Biochemist: The target is a STAS/SEC14 domain-containing protein from Gammaproteobacteria: MQHGLNDVELQGNLFICRPKGAFNLEGVTEYETKFAHMAATLKGQVWGILNIYHDYETGGPDVQQRIWSQFNWSANHGCDFIGFVICNPLHEFAAKQTIKGIDIKQMKTFHDEPSAFAWIEQALQEANA

The starting antibody Fv, numbered sequentially along each chain, is: VH: QVQLQESGAEVMKPGASVKISCKATGYILRFNLVEWVKQRPGHGLEWIGEIFPQFSWIYYNEKFKGKATFTADTSSNTAYMQLSSLTSEDSAVYYCARKISRTLYWGQGTTLTVSS VL: DIELTQSPATLSVTPGDSVSLSCRASQSIRDKLHWYQQKSHESPRLLIKYVSTLMSGIPSRFSGSGSGTDFTLSINSVETEDFGMYFCQQSLTLPLTFGGGTKLEIK

Modelled complex:
Amino acid sequence: MQHGLNDVELQGNLFICRPKGAFNLEGVTEYETKFAHMAATLKGQVWGILNIYHDYETGGPDVQQRIWSQFNWSANHGCDFIGFVICNPLHEFAAKQTIKGIDIKQMKTFHDEPSAFAWIEQALQEANA
Amino acid sequence: QVQLQESGAEVMKPGASVKISCKATGYILRFNLVEWVKQRPGHGLEWIGEIFPQFSWIYYNEKFKGKATFTADTSSNTAYMQLSSLTSEDSAVYYCARKISRTLYWGQGTTLTVSS
Amino acid sequence: DIELTQSPATLSVTPGDSVSLSCRASQSIRDKLHWYQQKSHESPRLLIKYVSTLMSGIPSRFSGSGSGTDFTLSINSVETEDFGMYFCQQSLTLPLTFGGGTKLEIK
């Protein structure tokens, strides 16, 4: 039985991820499959991920490891920019775990969506100019 | 400590096959990319390909398709590369590496000698 | 495939000299260029990532510059431990490719 849902949208070269609820392994596997199909369309481009955590309740250690693995893959395949919109200390901790040990070119946290979009859209425009 | 430990040096005859192992310690292989690289004097470094064990995604450099085959055993935290139909051109040092943020962190290398 | 051409193939210098090593890409690789050092009987070691970012523990006499297709590794006042092979690597696209290397040797 799946727990957790991540609404993933691709706008140009920006992934917008809106995870909702608490995740189990089935939930993260569904996310991984959707993400992989979309990422394949970006070969040769610099792209980014924006994580919007308004309704995110995280997952257990196994889920966190799987999420980390996906971000590690992304950083190796064209993802240079990662943004997090966080609402509470749980989200801040989750963001840190998601990228722990991954040397992303630029990573930022925000408390509102407009600021996060402004930053990452400008960063992607400059990186692909 | 985080490291990659490759199998020991091999001496092989032309036409044989060899399987080089790459054991990861200090991290979970399943969730990490494994790269394979060939080094010969005078030919520099050649990327053979990569495996992402989580989904069994494998990319081979076109130059090595049919020569190299990647596998991984997640229960033993070990990646493998098999080289088939060996020739003297396959004599080289072979590295496995962990790729993080587009850069490589290398094992100690395995020397393969193919002598006729 | 993206070809990387390193020059010179060999650079003979006296300790204390300043040197520059060239890496040229066959097409733009933006800032996706990395430098490795390999001493005899050792695995390659990452020196500089993304053109100019020095890895922790690498002496400040090393620096990198360039963009697009032309890249340079500079060593100010070469020391005896700097002799060895230097490789550039691009990470923009698969297959990953490396330059042919520059051997830095004592003369």
């Amino acid at each position: 039985m799946q727990h957790g849902l991540n609404d993933v949208e691709l706008q140009g070269n920006l992934f917008i991820c809106r995870p909702k609820g608490a995740f189990n392994l089935e939930g993260v596997t569904e996310y991984e499959t959707k993400f992989a199909h979309m990422a394949a369309t970006l070969k040769g481009q610099v792209w980014g991920i924006l994580n919007i955590y308004h309704d995110y309740e995280t997952g257990g250690p196994d889920v966190q490891q799987r999420i980390w693995s996906q971000f590690n893959w992304s950083a190796n395949h064209g993802c240079d920019f990662i943004g997090f919109v966080i609402c509470n200390p749980l989200h801040e901790f989750a963001a840190k775990q998601t990228i722990k040990g991954i040397d992303i070119k630029q990573m930022k946290t925000f408390h509102d969506e407009p600021s996060a979009f402004a930053w990452i859209e400008q960063a992607l425009q400059e990186a692909n100019a | 400590q985080v490291q990659l430990q490759e199998s020991g040096a091999e001496v092989m005859k032309p036409g044989a096959s060899v399987k080089i192992s790459c054991k990861a310690t200090g991290y979970i292989l399943r969730f990490n990319l494994v790269e394979w690289v060939k080094q010969r004097p005078g030919h520099g470094l050649e990327w053979i390909g990569e495996i992402f064990p989580q989904f069994s995604w494998i990319y081979y450099n076109e130059k090595f398709k049919g020569k190299a085959t990647f596998t991984a055993d997640t229960s033993s935290n070990t990646a493998y590369m098999q080289l088939s139909s060996l020739t003297s051109e396959d004599s080289a040092v072979y590295y496995c590496a962990r790729k993080i943020s587009r850069t490589l962190y290398w094992g100690q290398g395995t020397t393969l000698t193919v002598s006729s | 495939d993206i070809e990387l051409t390193q020059s010179p193939a060999t650079l003979s210098v006296t300790p204390g000299d300043s040197v520059s090593l060239s890496c040229r890409a066959s097409q733009s690789i933006r800032d996706k260029l990395h430098w490795y050092q390999q001493k005899s009987h050792e695995s390659p070691r990452l020196l500089i990532k993304y053109v100019s970012t020095l890895m922790s523990g690498i002496p400040s006499r090393f620096s990198g510059s360039g963009s697009g297709t032309d890249f340079t590794l500079s060593i100010n006042s070469v020391e005896t431990e700097d002799f060895g092979m230097y490789f550039c690597q691009q990470s923009l696209t698969l297959p990953l490719t490396f330059g042919g290397g520059t051997k830095l040797e004592i003369k």

Where do they meet?

Structural biologist: Mainly along the target's helix from Q65 to N76 and the loop residues H77 and D80, with E32 and A36 on one flank and D103 and K105 on the other. Every structure and outcome here is a computational prediction, with no assay behind it.

Biochemist: The first step is VH L33F. In CDR-H1, the leucine rests against target W73, N76 and H77.

Structural biologist: Predicted affinity falls sharply. Phenylalanine reaches the same residues, but VH F31 loses target R66 and VH W57 loses A36. The larger ring probably nudges the binder out of register.

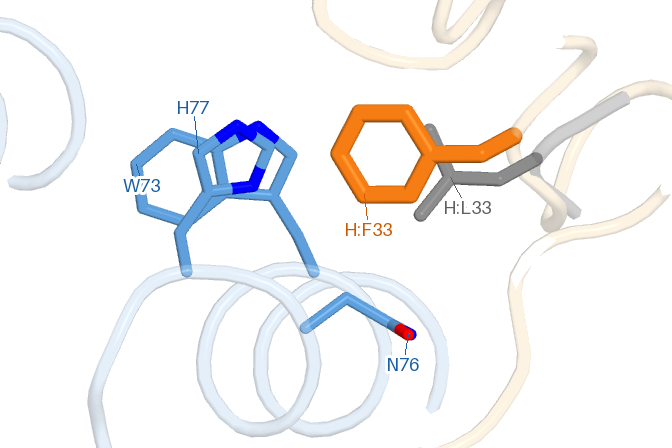
VH L33F beside W73, N76 and H77, with the old side chain gray, the new one orange and target residues blue. Only one of the repeated predictions is pictured each time, with dashes for its possible hydrogen bonds; a bond that most other predictions lack is treated as absent in the text.

Biochemist: What about VL D31L with VL K49E? The originals form salt bridges to target K105 and D103, respectively.

Structural biologist: The pair ranks far worse, and no reliable pose emerges. Leucine cannot form a salt bridge, and glutamate would face a like charge, so either could contribute.

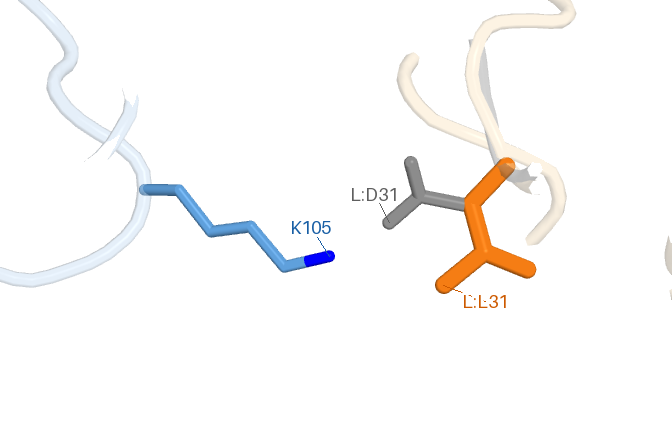
VL D31L near target K105, overlaid on the earlier design's pose.

Biochemist: And VH E50I? That glutamate hydrogen-bonds to target H77.

Structural biologist: The modelled interface deteriorates badly, leaving the binding mode uncertain. Isoleucine cannot make that bond, which suggests the histidine needs a polar partner.

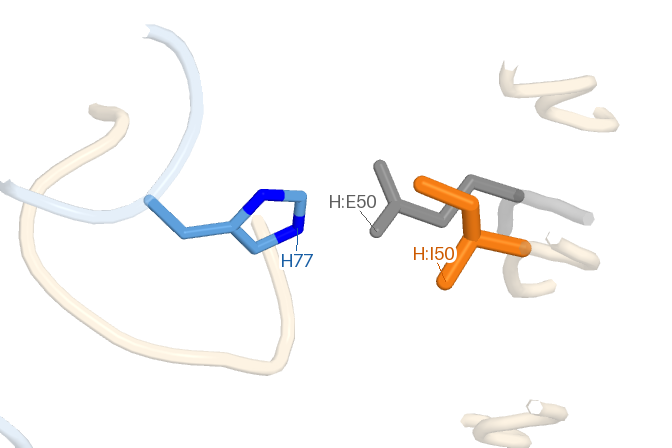
VH E50I beside target H77.

Biochemist: Next come VH N32L, where asparagine lies against target W68, and VL K32L, where lysine pairs with target D80.

Structural biologist: The ranking hardly moves, so the start remains the current lead. Neither leucine keeps a steady contact, and VL D31 loses K105. New hydrogen bonds from VH Q54 to target R66 and S69 may compensate.

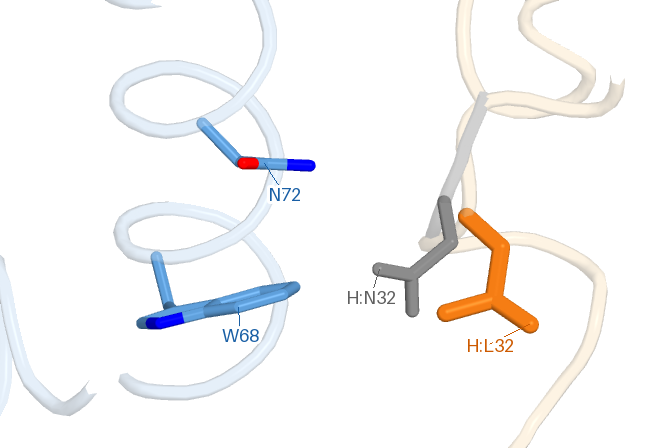
VH N32L near target W68 and N72.

Biochemist: How does VH S101R fare? This CDR-H3 serine hydrogen-bonds through its backbone to target N76, and also to D103's backbone.

Structural biologist: It ranks worse. Arginine keeps those bonds and adds salt bridges to target D80 and D103, so the contacts don't explain the loss. Perhaps the space suits a small residue.

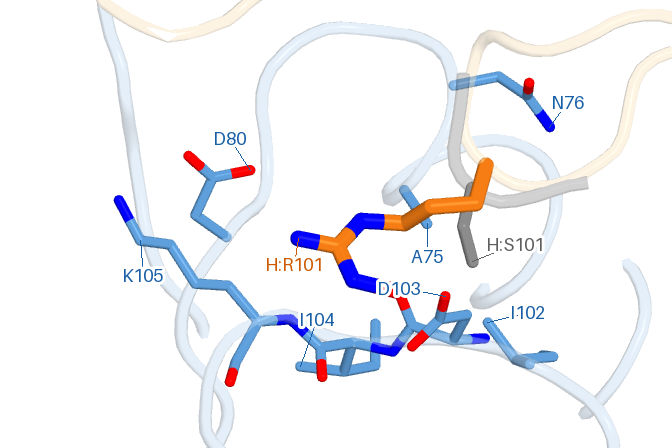
VH S101R among target N76, D80, D103 and K105.

Biochemist: Suppose VH F52Y accompanies VL D31L. The phenylalanine touches target S69 and W73, and the aspartate pairs with K105.

Structural biologist: Predicted affinity falls. Tyrosine keeps W73 and hydrogen-bonds to S69, while leucine gives up the salt bridge. That loss may matter, but the replacements aren't separated.

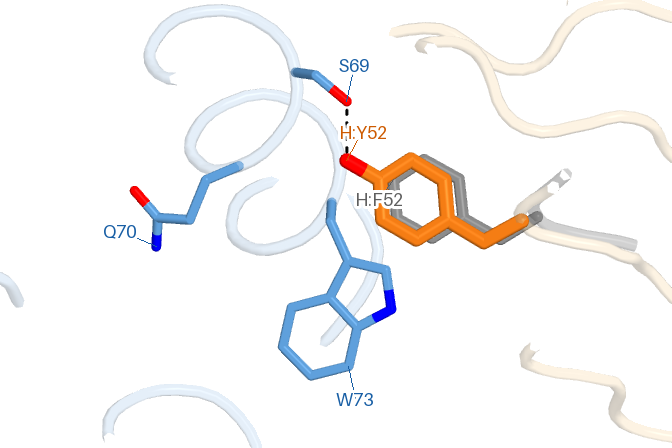
VH F52Y beside target S69, Q70 and W73.

Biochemist: What if that same phenylalanine changes through VH F52M, alongside VH I100V? The isoleucine only grazes target N72, N76 and G101.

Structural biologist: The modelled interface is essentially unchanged. Methionine keeps S69 but loses W73, and valine stays peripheral. An aromatic ring at VH 52 seems dispensable in this pairing.

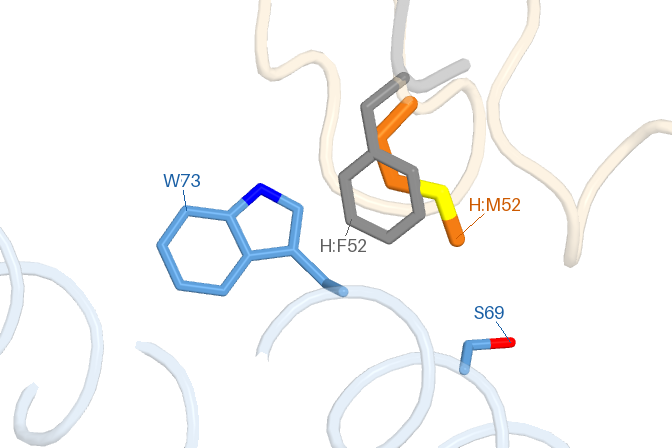
VH F52M beside target S69 and W73.

Biochemist: Now take VH F31I with VH R102K. The phenylalanine covers target Q65, R66 and S69; the arginine pairs with D80, and its backbone bonds to N76.

Structural biologist: Predicted affinity drops steeply, with no dependable pose. Isoleucine lacks the ring's broad face, and lysine keeps the charge without arginine's hydrogen-bonding geometry. Either could be responsible.

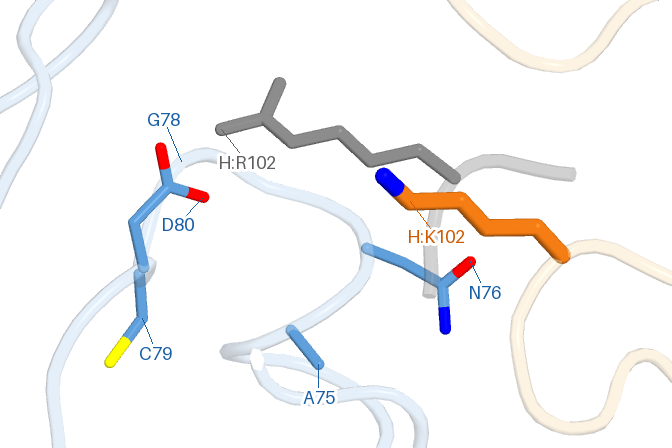
VH R102K near target A75, N76 and D80.

Biochemist: And VH S101H with VL K32L? These replace the serine bonded to target N76 and D103, and the lysine paired with D80.

Structural biologist: They rank much worse, and the complex cannot be placed with confidence. VL K32L was tolerated in another pair, so I suspect histidine's bulk, consistent with the arginine result at VH 101.

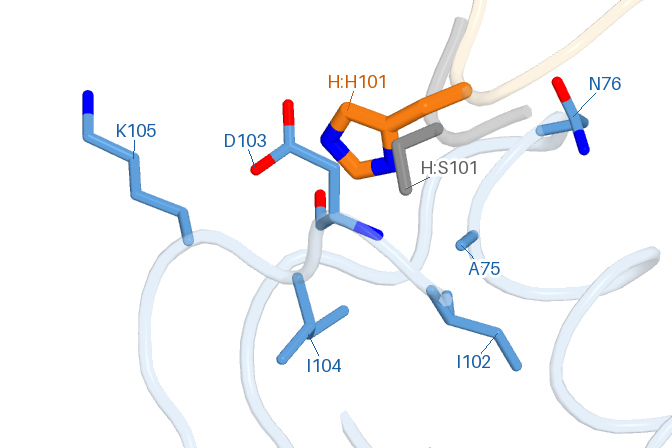
VH S101H near target N76, D103 and K105.

Biochemist: Consider VH L33D with VL Y50W. The leucine contacts target W73, N76 and H77, while the tyrosine has no regular partner.

Structural biologist: The modelled interface improves, making this the current lead. Aspartate hydrogen-bonds to N76, and tryptophan just brushes D103. A compact polar residue may suit VH 33 better than a bulky ring does, though the pair shares the credit.

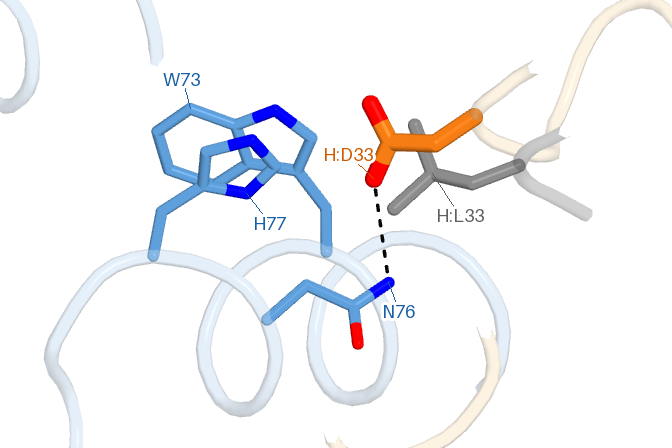
VH L33D beside target W73, N76 and H77.

Biochemist: On that background, what does VH K99R do? The lysine lies against target N76 and bonds to it through the backbone.

Structural biologist: Predicted affinity rises, and the current lead gains this replacement. Arginine adds a hydrogen bond to N76's backbone, and the backbones of VH R99 and S101 engage target N72. Its branched, donor-rich tip probably helps seat the loop on the helix.

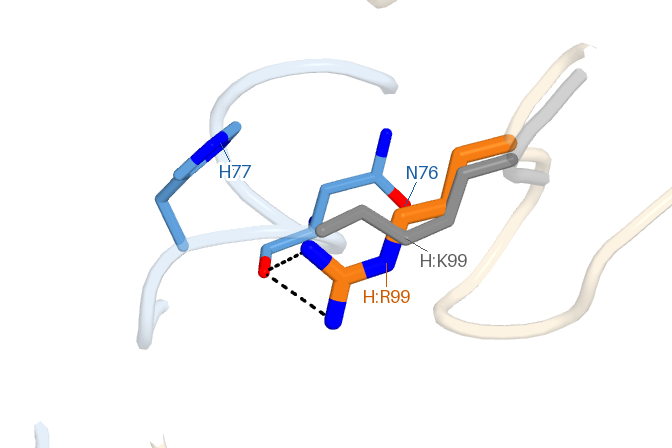
VH K99R beside target N76 and H77.

Biochemist: Then comes VH R99S with VL D31N, replacing that arginine at target N76 and the aspartate paired with K105.

Structural biologist: The modelled interface deteriorates greatly. Serine bonds to N76 but no longer packs against it, and asparagine loses K105. VH E50 also releases H77, and VH R102 releases D80, so the damage appears to spread beyond the replaced positions.

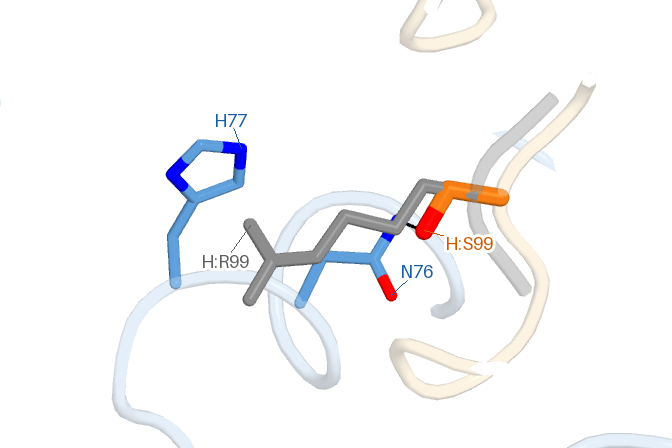
VH R99S beside target N76 and H77.

Biochemist: What about VL S91F, in CDR-L3? The serine makes no lasting target contact.

Structural biologist: That ranks worse. Phenylalanine makes none either, but VL R30 loses a salt bridge to target D80 that it has in the current lead. The ring may disturb neighboring loops.

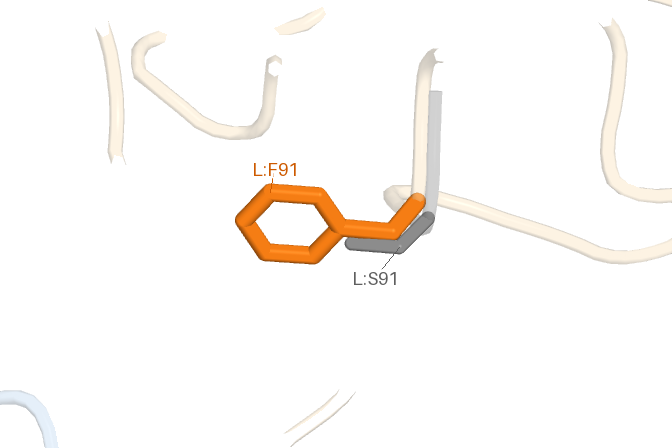
VL S91F, with no target residue close enough to show.

Biochemist: And VH L29I, where the leucine also lacks a steady target partner?

Structural biologist: Predicted affinity holds level. Isoleucine finds no partner either, as expected for a conservative swap away from the contact surface. The current lead stays.

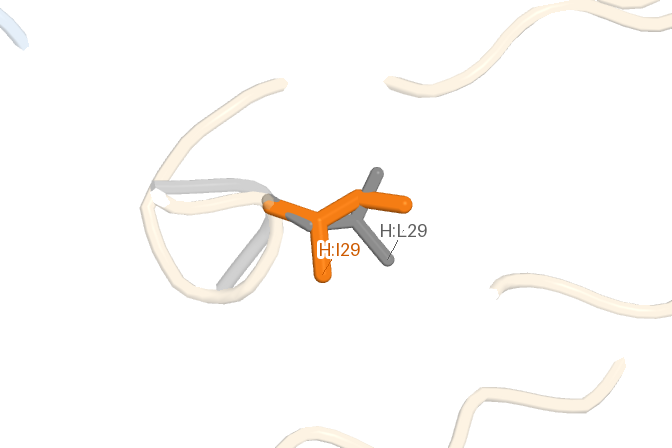
VH L29I, with no target residue within drawing range.

Biochemist: How about VH W57F with VL K32N? Tryptophan sits against target A36 and W73, and lysine pairs with D80.

Structural biologist: The design ranks better and becomes the current lead. Phenylalanine keeps both partners, asparagine has no steady one, and VH F31 regains target Q65 and S69. The smaller ring may let the binder settle more snugly, though neither replacement is isolated.

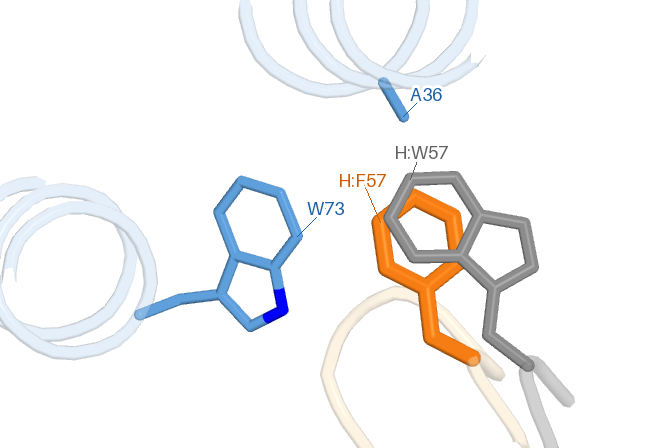
VH W57F against target A36 and W73.

Biochemist: What happens with VL R30F, given the arginine's salt bridge to target D80?

Structural biologist: The ranking is about the same, so the current lead stands. Phenylalanine has no consistent contact. The bridge may be redundant because VH R102 also pairs with D80.

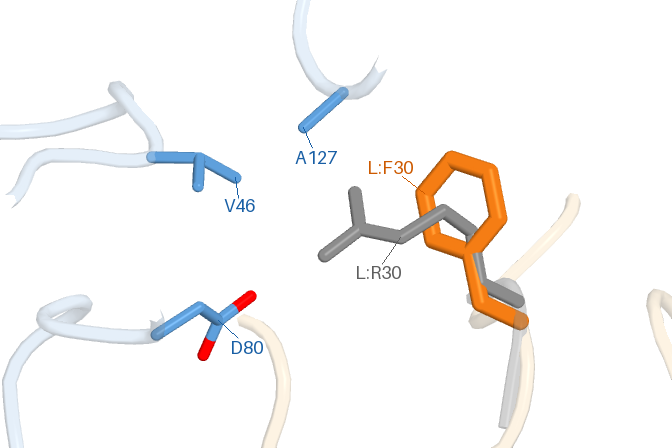
VL R30F near target V46, D80 and A127.

Biochemist: And VH F31T with VL R30Y? The phenylalanine spans target Q65, R66 and S69, and the arginine pairs with D80.

Structural biologist: Predicted affinity falls. Threonine keeps S69 and a backbone bond to N72 but loses Q65 and R66, while tyrosine skims A127. Since a ring at VL 30 was tolerated, lost packing at VH 31 is the likelier cause.

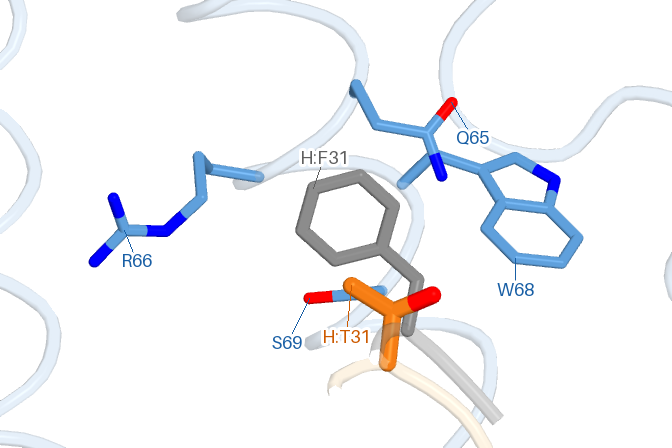
VH F31T beside target Q65, R66, W68 and S69.

Biochemist: Which design comes out best overall?

Structural biologist: The one carrying VH L33D, W57F and K99R with VL K32N and Y50W. It ranks far better than the start, and its predicted interface is confident.

Its sequence is: VH: QVQLQESGAEVMKPGASVKISCKATGYILRFNDVEWVKQRPGHGLEWIGEIFPQFSFIYYNEKFKGKATFTADTSSNTAYMQLSSLTSEDSAVYYCARRISRTLYWGQGTTLTVSS VL: DIELTQSPATLSVTPGDSVSLSCRASQSIRDNLHWYQQKSHESPRLLIKWVSTLMSGIPSRFSGSGSGTDFTLSINSVETEDFGMYFCQQSLTLPLTFGGGTKLEIK

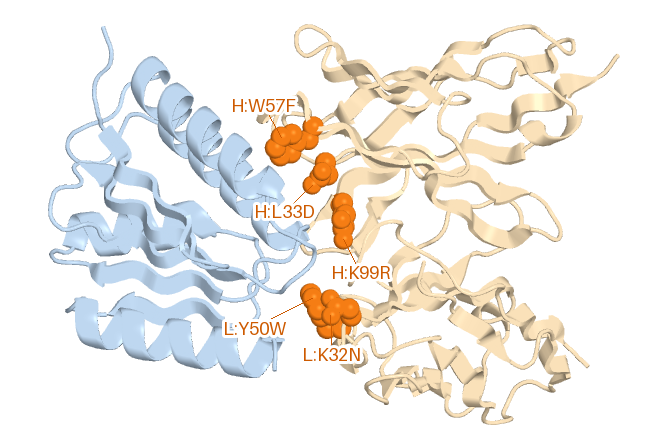
The final complex, with the target pale blue, the binder pale orange and side chains that differ from the start as orange spheres.

Biochemist: So what does this target want from a binder?

Structural biologist: The predictions favor hydrogen bonds around target N76 and H77, with packing along the neighboring helices. That means arginine at VH 99, glutamate at VH 50, a small serine at VH 101 and probably aspartate at VH 33. In the best design, phenylalanine at VH 31 covers Q65, R66 and S69, while those at VH 52, 55 and 57 gather around W73.

They also lean toward keeping VH R102 opposite target D80, VL K49 opposite D103 and VL D31 opposite K105, although these were only replaced in pairs. The positive charges at VL 30 and 32 look optional. They disfavor bulk at VH 33, VH 101 and VL 91, a hydrophobic residue at VH 50, and probably the loss of the ring at VH 31.